Interviewer: The target is a two-component transcriptional regulator from Caballeronia, possibly one domain of it, with this sequence: MAIVLVVDDEPAISSSLSFLLHDVGHEVLTASNGAEALELAEQRNPAVVVSDWLMPVMGGAELRRAFARNSVLCSVPFIFMSGTAHSGETQGTAFLQKPFDVAELLEALAECLRNRAHADPYPR
The binder is a nanobody, numbered straight along its chain, and it starts as: QVQLVESGGGLVQAGGSLRLSCAASGAVSILTIYTWFRQAPGKEREFVAAVLRLRPSTTYLPSVKGRFTISRDNAKNTVYLQMSSLKPEDTAVYYCGGVSFRGTEDGPIPVYWGQGTQVTVSS

Predicted starting complex, target first:
């Protein structure tokens, strides 16, 4: 069990992800944009962020940089959901290419949580 | 492609009950979640309830928990919303939705919506 922060501006997506993650035993916080996500994260210190890559107001890259500047949140891993392929993943960041199966999301989450338990820093 | 068609809306007195139905057709097997949303005039679309298609798990908006029940019949590809103890603030257009994480290769996670059915609760 972990606290997972879900960030997506589409309510049907964020509620669905929250439901799936609750069903497997996680506590879930939801935010509709990066500013809201940052505020929740400062209050609740989530173990992992699952965020859409392209979002209005504050996209995934900007959100990750904002976390990186925060002394408490800089080690929080990210799973980004993206419609395009990404290569050259950085440490502490994973990309889940849409469309994906629920199993792929759960596997990515489990990997993030395992790596967090080993407590390595996430450099920029 | 998935198509969703709602029915069962109407006018009801406060304290009354209605049952909404949503028939799903097409590539229904790609859906992970059935959901109900509602939208009152001048307001944003609001989550009401969801059920997993292949597991009995459900979740509800807190203000409707205990009054509304979502269920589905996978043999008929139909999802239901049983509404009881209705209040004037439940007045809205109710939309059936289907979410697929196994959708097409094209862009965002697909959400399929029905046309909506009006529910009006008079005081």
């Amino acid at each position: 069990m972990a606290i997972v922060l879900v960030v997506d501006d589409e309510p049907a997506i964020s509620s669905s992800l929250s439901f799936l993650l609750h069903d497997v035993g996680h506590e879930v916080l939801t935010a509709s944009n990066g500013a809201e996500a940052l505020e929740l994260a400062e209050q609740r210190n989530p173990a992992v962020v699952v965020s859409d890559w392209l979002m209005p107001v504050m996209g995934g890259a900007e959100l990750r940089r904002a976390f990186a500047r925060n002394s408490v949140l800089c080690s929080v891993p990210f799973i980004f959901m993206s419609g395009t392929a990404h290569s050259g993943e950085t440490q502490g960041t994973a990309f889940l290419q849409k469309p994906f199966d629920v199993a792929e999301l759960l596997e990515a989450l489990a990997e993030c949580l395992r790596n967090r338990a080993h407590a390595d820093p996430y450099p920029r | 492609q998935v198509q969703l068609v709602e029915s069962g809306g109407g006018l009801v007195q406060a304290g009354g009950s209605l049952r909404l139905s949503c028939a799903a057709s097409g590539a229904v097997s790609i859906l992970t979640i059935y959901t109900w949303f509602r939208q009152a005039p001048g307001k944003e679309r609001e989550f009401v309830a969801a059920v997993l298609r292949l597991r009995p798990s459900t979740t509800y908006l807190p203000s409707v928990k205990g009054r509304f029940t979502i269920s589905r019949d996978n043999a008929k590809n139909t999802v239901y919303l049983q509404m009881s103890s209705l209040k004037p603030e439940d007045t809205a257009v109710y939309y059936c939705g289907g979410v697929s994480f196994r959708g097409t290769e094209d862009g965002p996670i697909p959400v399929y919506w029905g046309q909506g059915t009006q529910v009006t609760v008079s005081s």
Where does it sit?

Designer: Mostly on a helical stretch of the target from Pro11 to Asp23, with Val102 in another helix, Met81 in a strand and a loop from Lys98 to Asp101 nearby. In the starting model, the binder's Ile33 (CDR1) lies against target residues Ser16, Phe19 and Leu20. From CDR2, Ala50, Leu52, Ser57 and Thr59 all touch Phe19, while Arg55 forms a salt bridge with Asp23. In CDR3, Phe101 reaches Ser16, Leu17, Leu20 and Phe100, and Val111 meets Ala12 and Ile13. Framework residues Phe37, Phe47 and Trp113 add contacts around Pro11, Ala12 and Ser15.

Interviewer: How far can these models be trusted?

Designer: Structures and outcomes alike are computed from predicted interfaces; nothing here has been measured in a laboratory. Each design is built on the incumbent, the best so far, and compared with it.

Interviewer: The first design is I33M + T59S + V111S. How does it fare?

Designer: It is far inferior by the score, so the starting design remains the incumbent. Ile33 covers Ser16, Phe19 and Leu20, Thr59 touches Phe19, and Val111 sits on Ala12 and Ile13. The model finds no reliable placement for the new trio, so there are no new contacts to compare. One plausible factor is V111S, which puts a polar side chain against nonpolar neighbors, but the three swaps can't be separated.

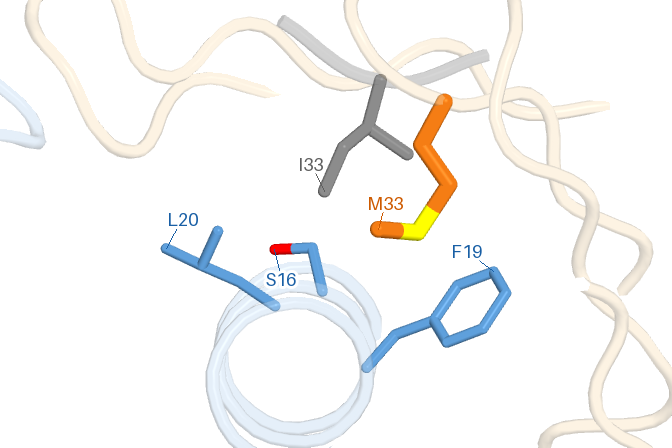
I33M in CDR1, with the old side chain in gray, the new one in orange and target residues Ser16, Phe19 and Leu20 in blue. In every panel, a dashed line is a polar contact in that particular model; the description keeps to bonds found in a majority of the models.

Interviewer: Next comes R55K + T59E, both in CDR2.

Designer: That is a predicted gain, and both swaps carry forward. Lys55 keeps the salt bridge to the target's Asp23 that Arg55 had. Glu59 still touches Phe19, as Thr59 did, and adds a hydrogen bond to His22. An acidic, polar side chain probably suits a histidine neighbor, though the pair shares the credit.

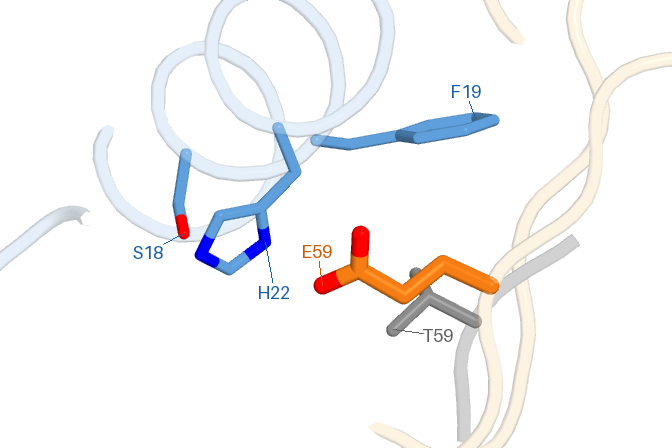
T59E in CDR2, near target residues Ser18, Phe19 and His22.

Interviewer: Then I33L + S57F + E59W, on that new incumbent?

Designer: A large predicted loss; the incumbent stays. Before the swaps, Ile33 rests on Ser16, Phe19 and Leu20, Ser57 touches Phe19 and hydrogen-bonds to Asp23, and Glu59 pairs with His22. Afterwards the binder has no dependable position in the model. Phenylalanine can't replace serine's side-chain hydrogen bond, which may contribute, but no single swap can be blamed.

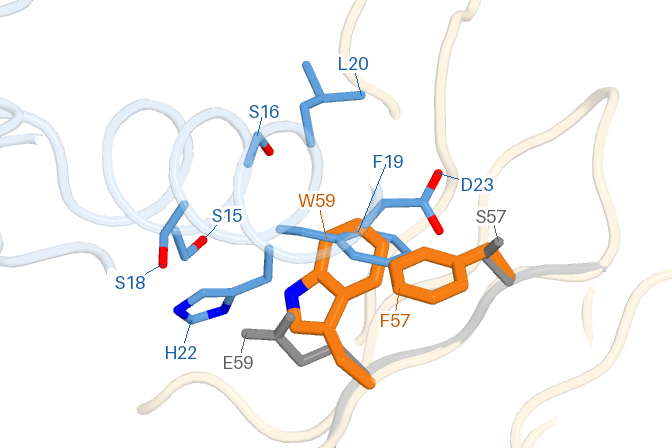
S57F and E59W laid onto the earlier design's pose, around target residues Phe19, His22 and Asp23.

Interviewer: What about L52Y alone, in CDR2?

Designer: It comes out level with the incumbent, which therefore stays. Leu52 touches only Phe19 on the target. Tyr52 meets Phe19, Leu20 and Asp23, and hydrogen-bonds to Asp23. The larger, polar-tipped ring plausibly explains the wider reach, yet the extra contacts bring no predicted advantage.

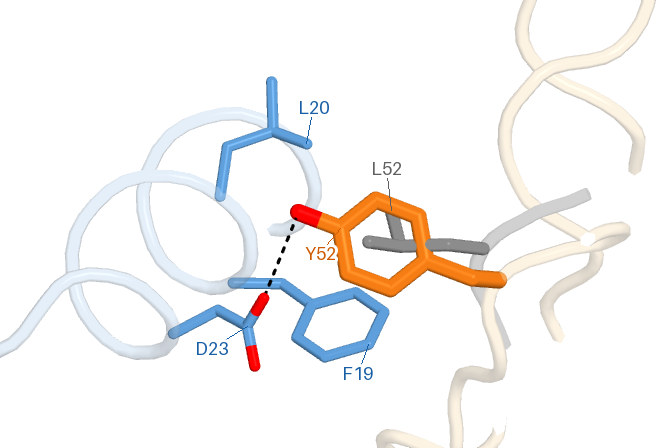
L52Y in CDR2, beside target residues Phe19, Leu20 and Asp23.

Interviewer: E59L + F101W + V111A spans CDR2 and CDR3. The result?

Designer: Far inferior by the score, and nothing is carried forward. In the incumbent, Glu59 hydrogen-bonds to His22, Phe101 nestles among Ser16, Leu17, Leu20 and Val102, and Val111 covers Ala12 and Ile13. The changed design has no trustworthy pose. Leucine can't offer His22 a side-chain hydrogen bond, which may be part of the loss, but the swaps were tried only together.

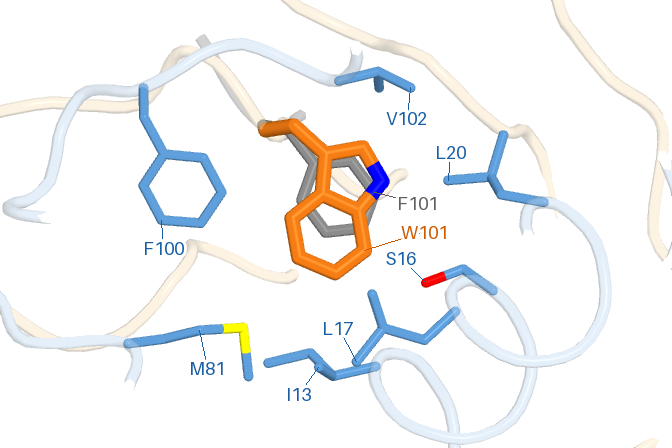
F101W in CDR3, near target residues Ser16, Leu17, Leu20, Phe100 and Val102.

Interviewer: And K55H + S57G + E59R, all in CDR2?

Designer: Another large predicted loss, leaving the incumbent in place. Lys55 has its salt bridge with Asp23, Ser57 a hydrogen bond to that same aspartate, and Glu59 one to His22. None can be traced in the new design, whose placement is unresolved. Glycine has no side chain with which to replace serine's contacts, a likely handicap, though the others may matter as much.

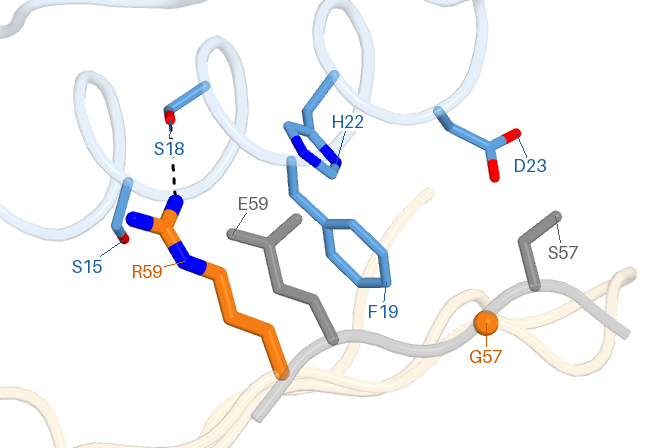
E59R and S57G in CDR2, near target residues Phe19, His22 and Asp23.

Interviewer: G107T is a single swap in CDR3. What does it do?

Designer: It is superior by the score, so Thr107 joins the incumbent. The contacts don't explain why. Gly107 only grazes the target's Lys98, and Thr107 holds no steady contact at all. Elsewhere, the binder's Glu105 comes to rest on Gly83, while Phe101 loses Ser16.

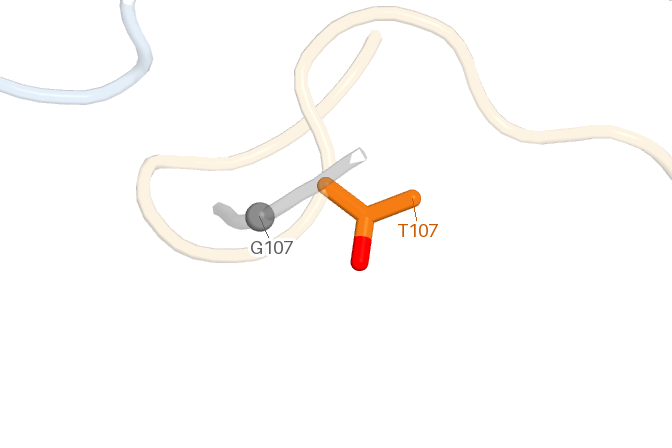
G107T in CDR3, with no target residue close enough to be drawn.

Interviewer: K55R puts the original arginine back in CDR2. Does it matter?

Designer: Yes, it is a predicted loss, and Lys55 stays. Both side chains are positively charged and both form the salt bridge with Asp23, so the listed contacts give no reason for the difference.

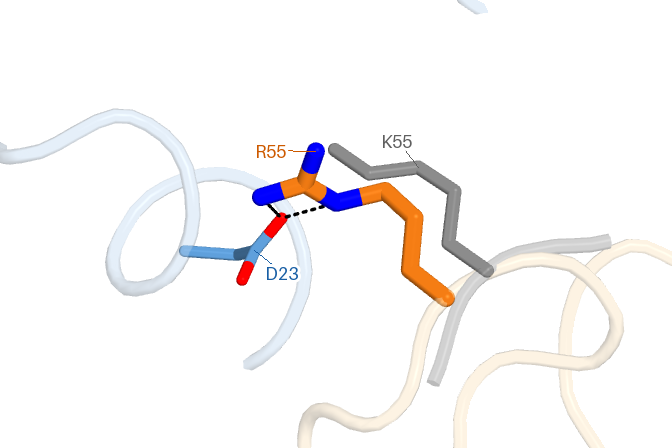
K55R in CDR2, facing target residue Asp23.

Interviewer: A50V adds a little bulk in CDR2. What follows?

Designer: A large predicted loss, so Ala50 remains. Both Ala50 and Val50 touch the target's Phe19, but with valine the hydrogen bond from Glu59 to His22 disappears, as does Glu105's contact with Gly83. The larger side chain may disturb the fit around it.

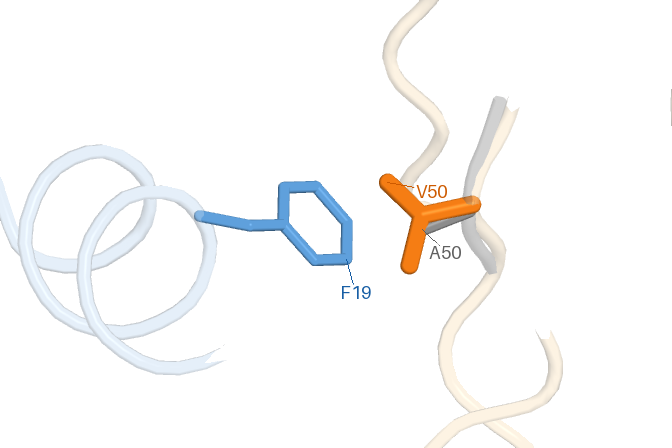
A50V in CDR2, against target residue Phe19.

Interviewer: Now I33Y + F101A + E105T, one swap in CDR1 and two in CDR3.

Designer: It is far inferior by the score, and the incumbent holds. Tyr33 actually keeps Ile33's contacts with Ser16, Phe19 and Leu20 and adds hydrogen bonds to Ser16, side chain and backbone. Ala101, however, touches only Val102, where Phe101 also reaches Leu17, Leu20 and Phe100. Thr105 trades Gly83 for Pro99. Alanine's small size probably costs nonpolar contact, but the loss belongs to the trio.

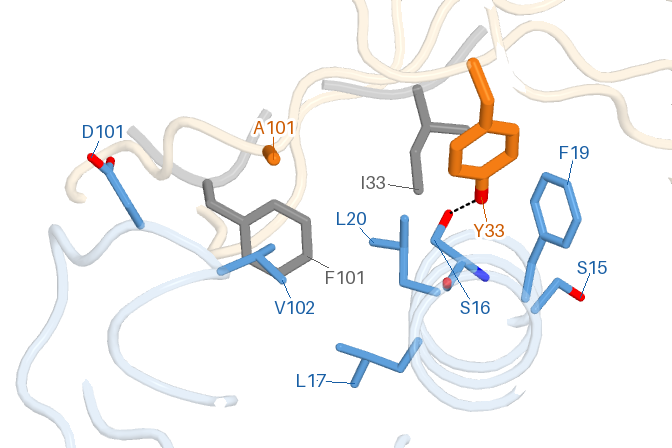
I33Y and F101A, among target residues Ser16, Phe19, Leu20 and Val102.

Interviewer: V51A + F101L + E105V?

Designer: Also a large predicted loss, with nothing kept. Position 51, in CDR2, is only marginally near Phe19 before and after. Val105 stays on Gly83, as Glu105 did. The clearest change is at 101, where leucine retains Val102 but gives up Leu17, Leu20 and Phe100. Losing the aromatic ring may reduce that coverage, though the design doesn't isolate it.

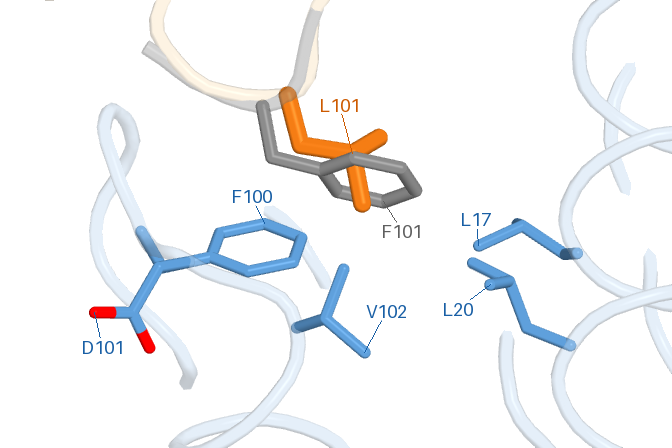
F101L in CDR3, near target residues Leu17, Leu20, Phe100 and Val102.

Interviewer: L52I + V111E pairs CDR2 with CDR3. How does it compare?

Designer: By the score it falls far below the incumbent, which is unchanged. Leu52 rests on Phe19 and Val111 on Ala12; the new pair yields no reliable pose. Glutamate would bring a negative charge to a nonpolar spot beside Ala12, a reasonable suspect, but L52I came with it.

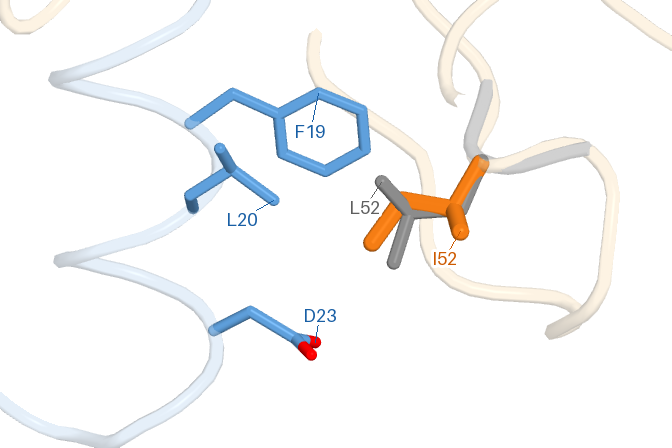
L52I laid onto the earlier design's pose, near target residues Phe19, Leu20 and Asp23.

Interviewer: L52Y comes round again, this time with Thr107 in the incumbent.

Designer: Now it is a large predicted loss, and Leu52 stays. Leu52 touches Phe19, while Tyr52 leaves the model without a settled placement. On the earlier incumbent the same swap broke even. The contacts don't show why the background matters so much.

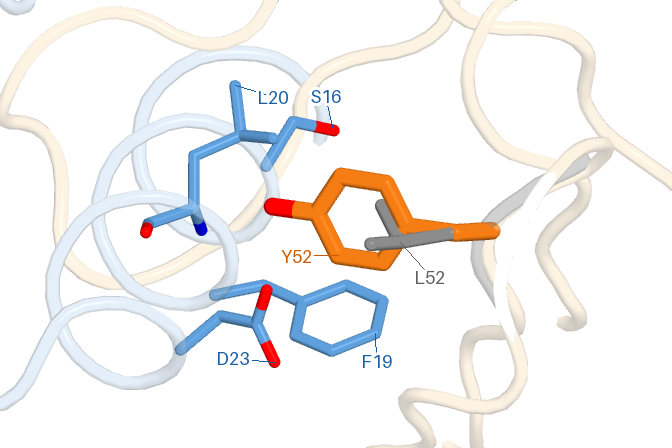
L52Y laid onto the earlier design's pose, near target residues Phe19, Leu20 and Asp23.

Interviewer: L52F + F101V + E105Q is next.

Designer: This is a large predicted gain, and all three swaps enter the incumbent. Phe52 touches Phe19, Leu20 and Asp23, where Leu52 met only Phe19. Val101 keeps Leu20 and Val102, gaining a backbone hydrogen bond with Val102, but drops Leu17 and Phe100. Gln105 moves from Gly83 to Pro99. Gly103's backbone now hydrogen-bonds to Phe100 and Asp101, while Ser57 loses its hydrogen bond to Asp23 and Val111 its contact with Ala12. A nonpolar aromatic ring at 52 plausibly suits Phe19 and Leu20, but the credit is shared.

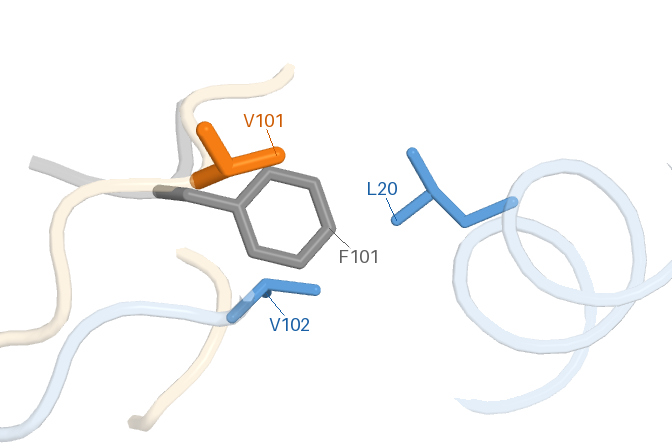
F101V in CDR3, with the old binder laid onto the new pose, near target residues Leu20 and Val102.

Interviewer: And E59T + V101F, which returns both positions to their starting residues?

Designer: Inferior by the score, so Glu59 and Val101 stay. Thr59 keeps Phe19 but loses His22, including the hydrogen bond. Phe101 regains Leu17, yet the backbone hydrogen bonds from Val101 and Gly103 vanish. Ser57 recovers its bond to Asp23, and Val111 its contact with Ala12, without making up the difference. Threonine's lack of charge may weaken the pairing with His22, though the two swaps are not separated.

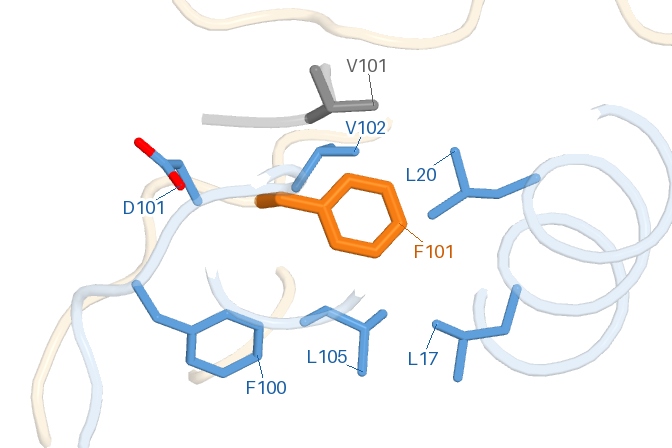
V101F in CDR3, near target residues Leu17, Leu20, Phe100 and Val102.

Interviewer: Which design is the overall best, then?

Designer: The one carrying R55K, L52F, T59E, F101V, E105Q and G107T. It is far superior to the start by the score, with a confidently predicted interface. Its sequence is: QVQLVESGGGLVQAGGSLRLSCAASGAVSILTIYTWFRQAPGKEREFVAAVFRLKPSTEYLPSVKGRFTISRDNAKNTVYLQMSSLKPEDTAVYYCGGVSVRGTQDTPIPVYWGQGTQVTVSS

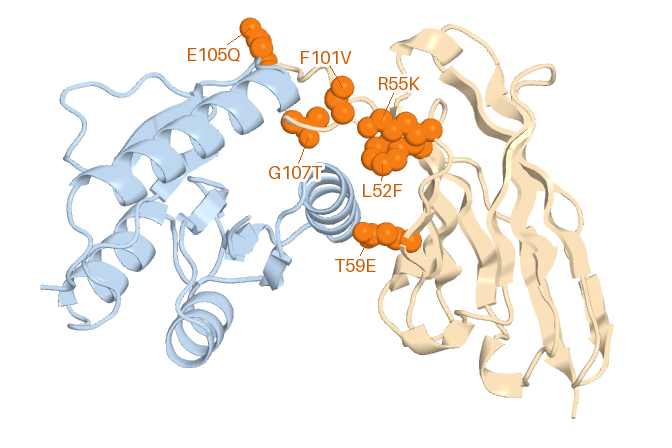
The whole final complex, with the target in pale blue, the binder in pale orange and the side chains that differ from the start as orange spheres.

Interviewer: What does this target want from a binder?

Designer: The predictions favor a nonpolar center around the target's Phe19 and Leu20, with charged or polar partners at its edge. Ile33 belongs to that center; methionine, leucine and tyrosine there all appear in losing designs, though never alone. Position 50 favors something small, since valine by itself is a large predicted loss. Position 52 favors phenylalanine in the final setting, while tyrosine ranges from neutral to poor depending on background.

Interviewer: And the edge?

Designer: Position 55 wants a positive charge for Asp23, with lysine preferred to arginine in the one direct test. Glutamate at 59 pairs with His22, and every design replacing it loses, always alongside other swaps. Ser57 is best left alone, on similarly shared evidence.

Interviewer: What about CDR3?

Designer: Valine at 101 and glutamine at 105 work as part of the winning trio, supported by backbone hydrogen bonds to the Phe100 to Val102 stretch. Tryptophan, alanine and leucine at 101 all sit in losing combinations. Thr107 helps by itself, for reasons the contacts don't reveal. At 111, serine, alanine and glutamate all accompany losses, so keeping valine is the cautious choice. Above all, avoid judging a swap by its contact list alone: Tyr52 and Tyr33 both gain contacts without a predicted gain in binding.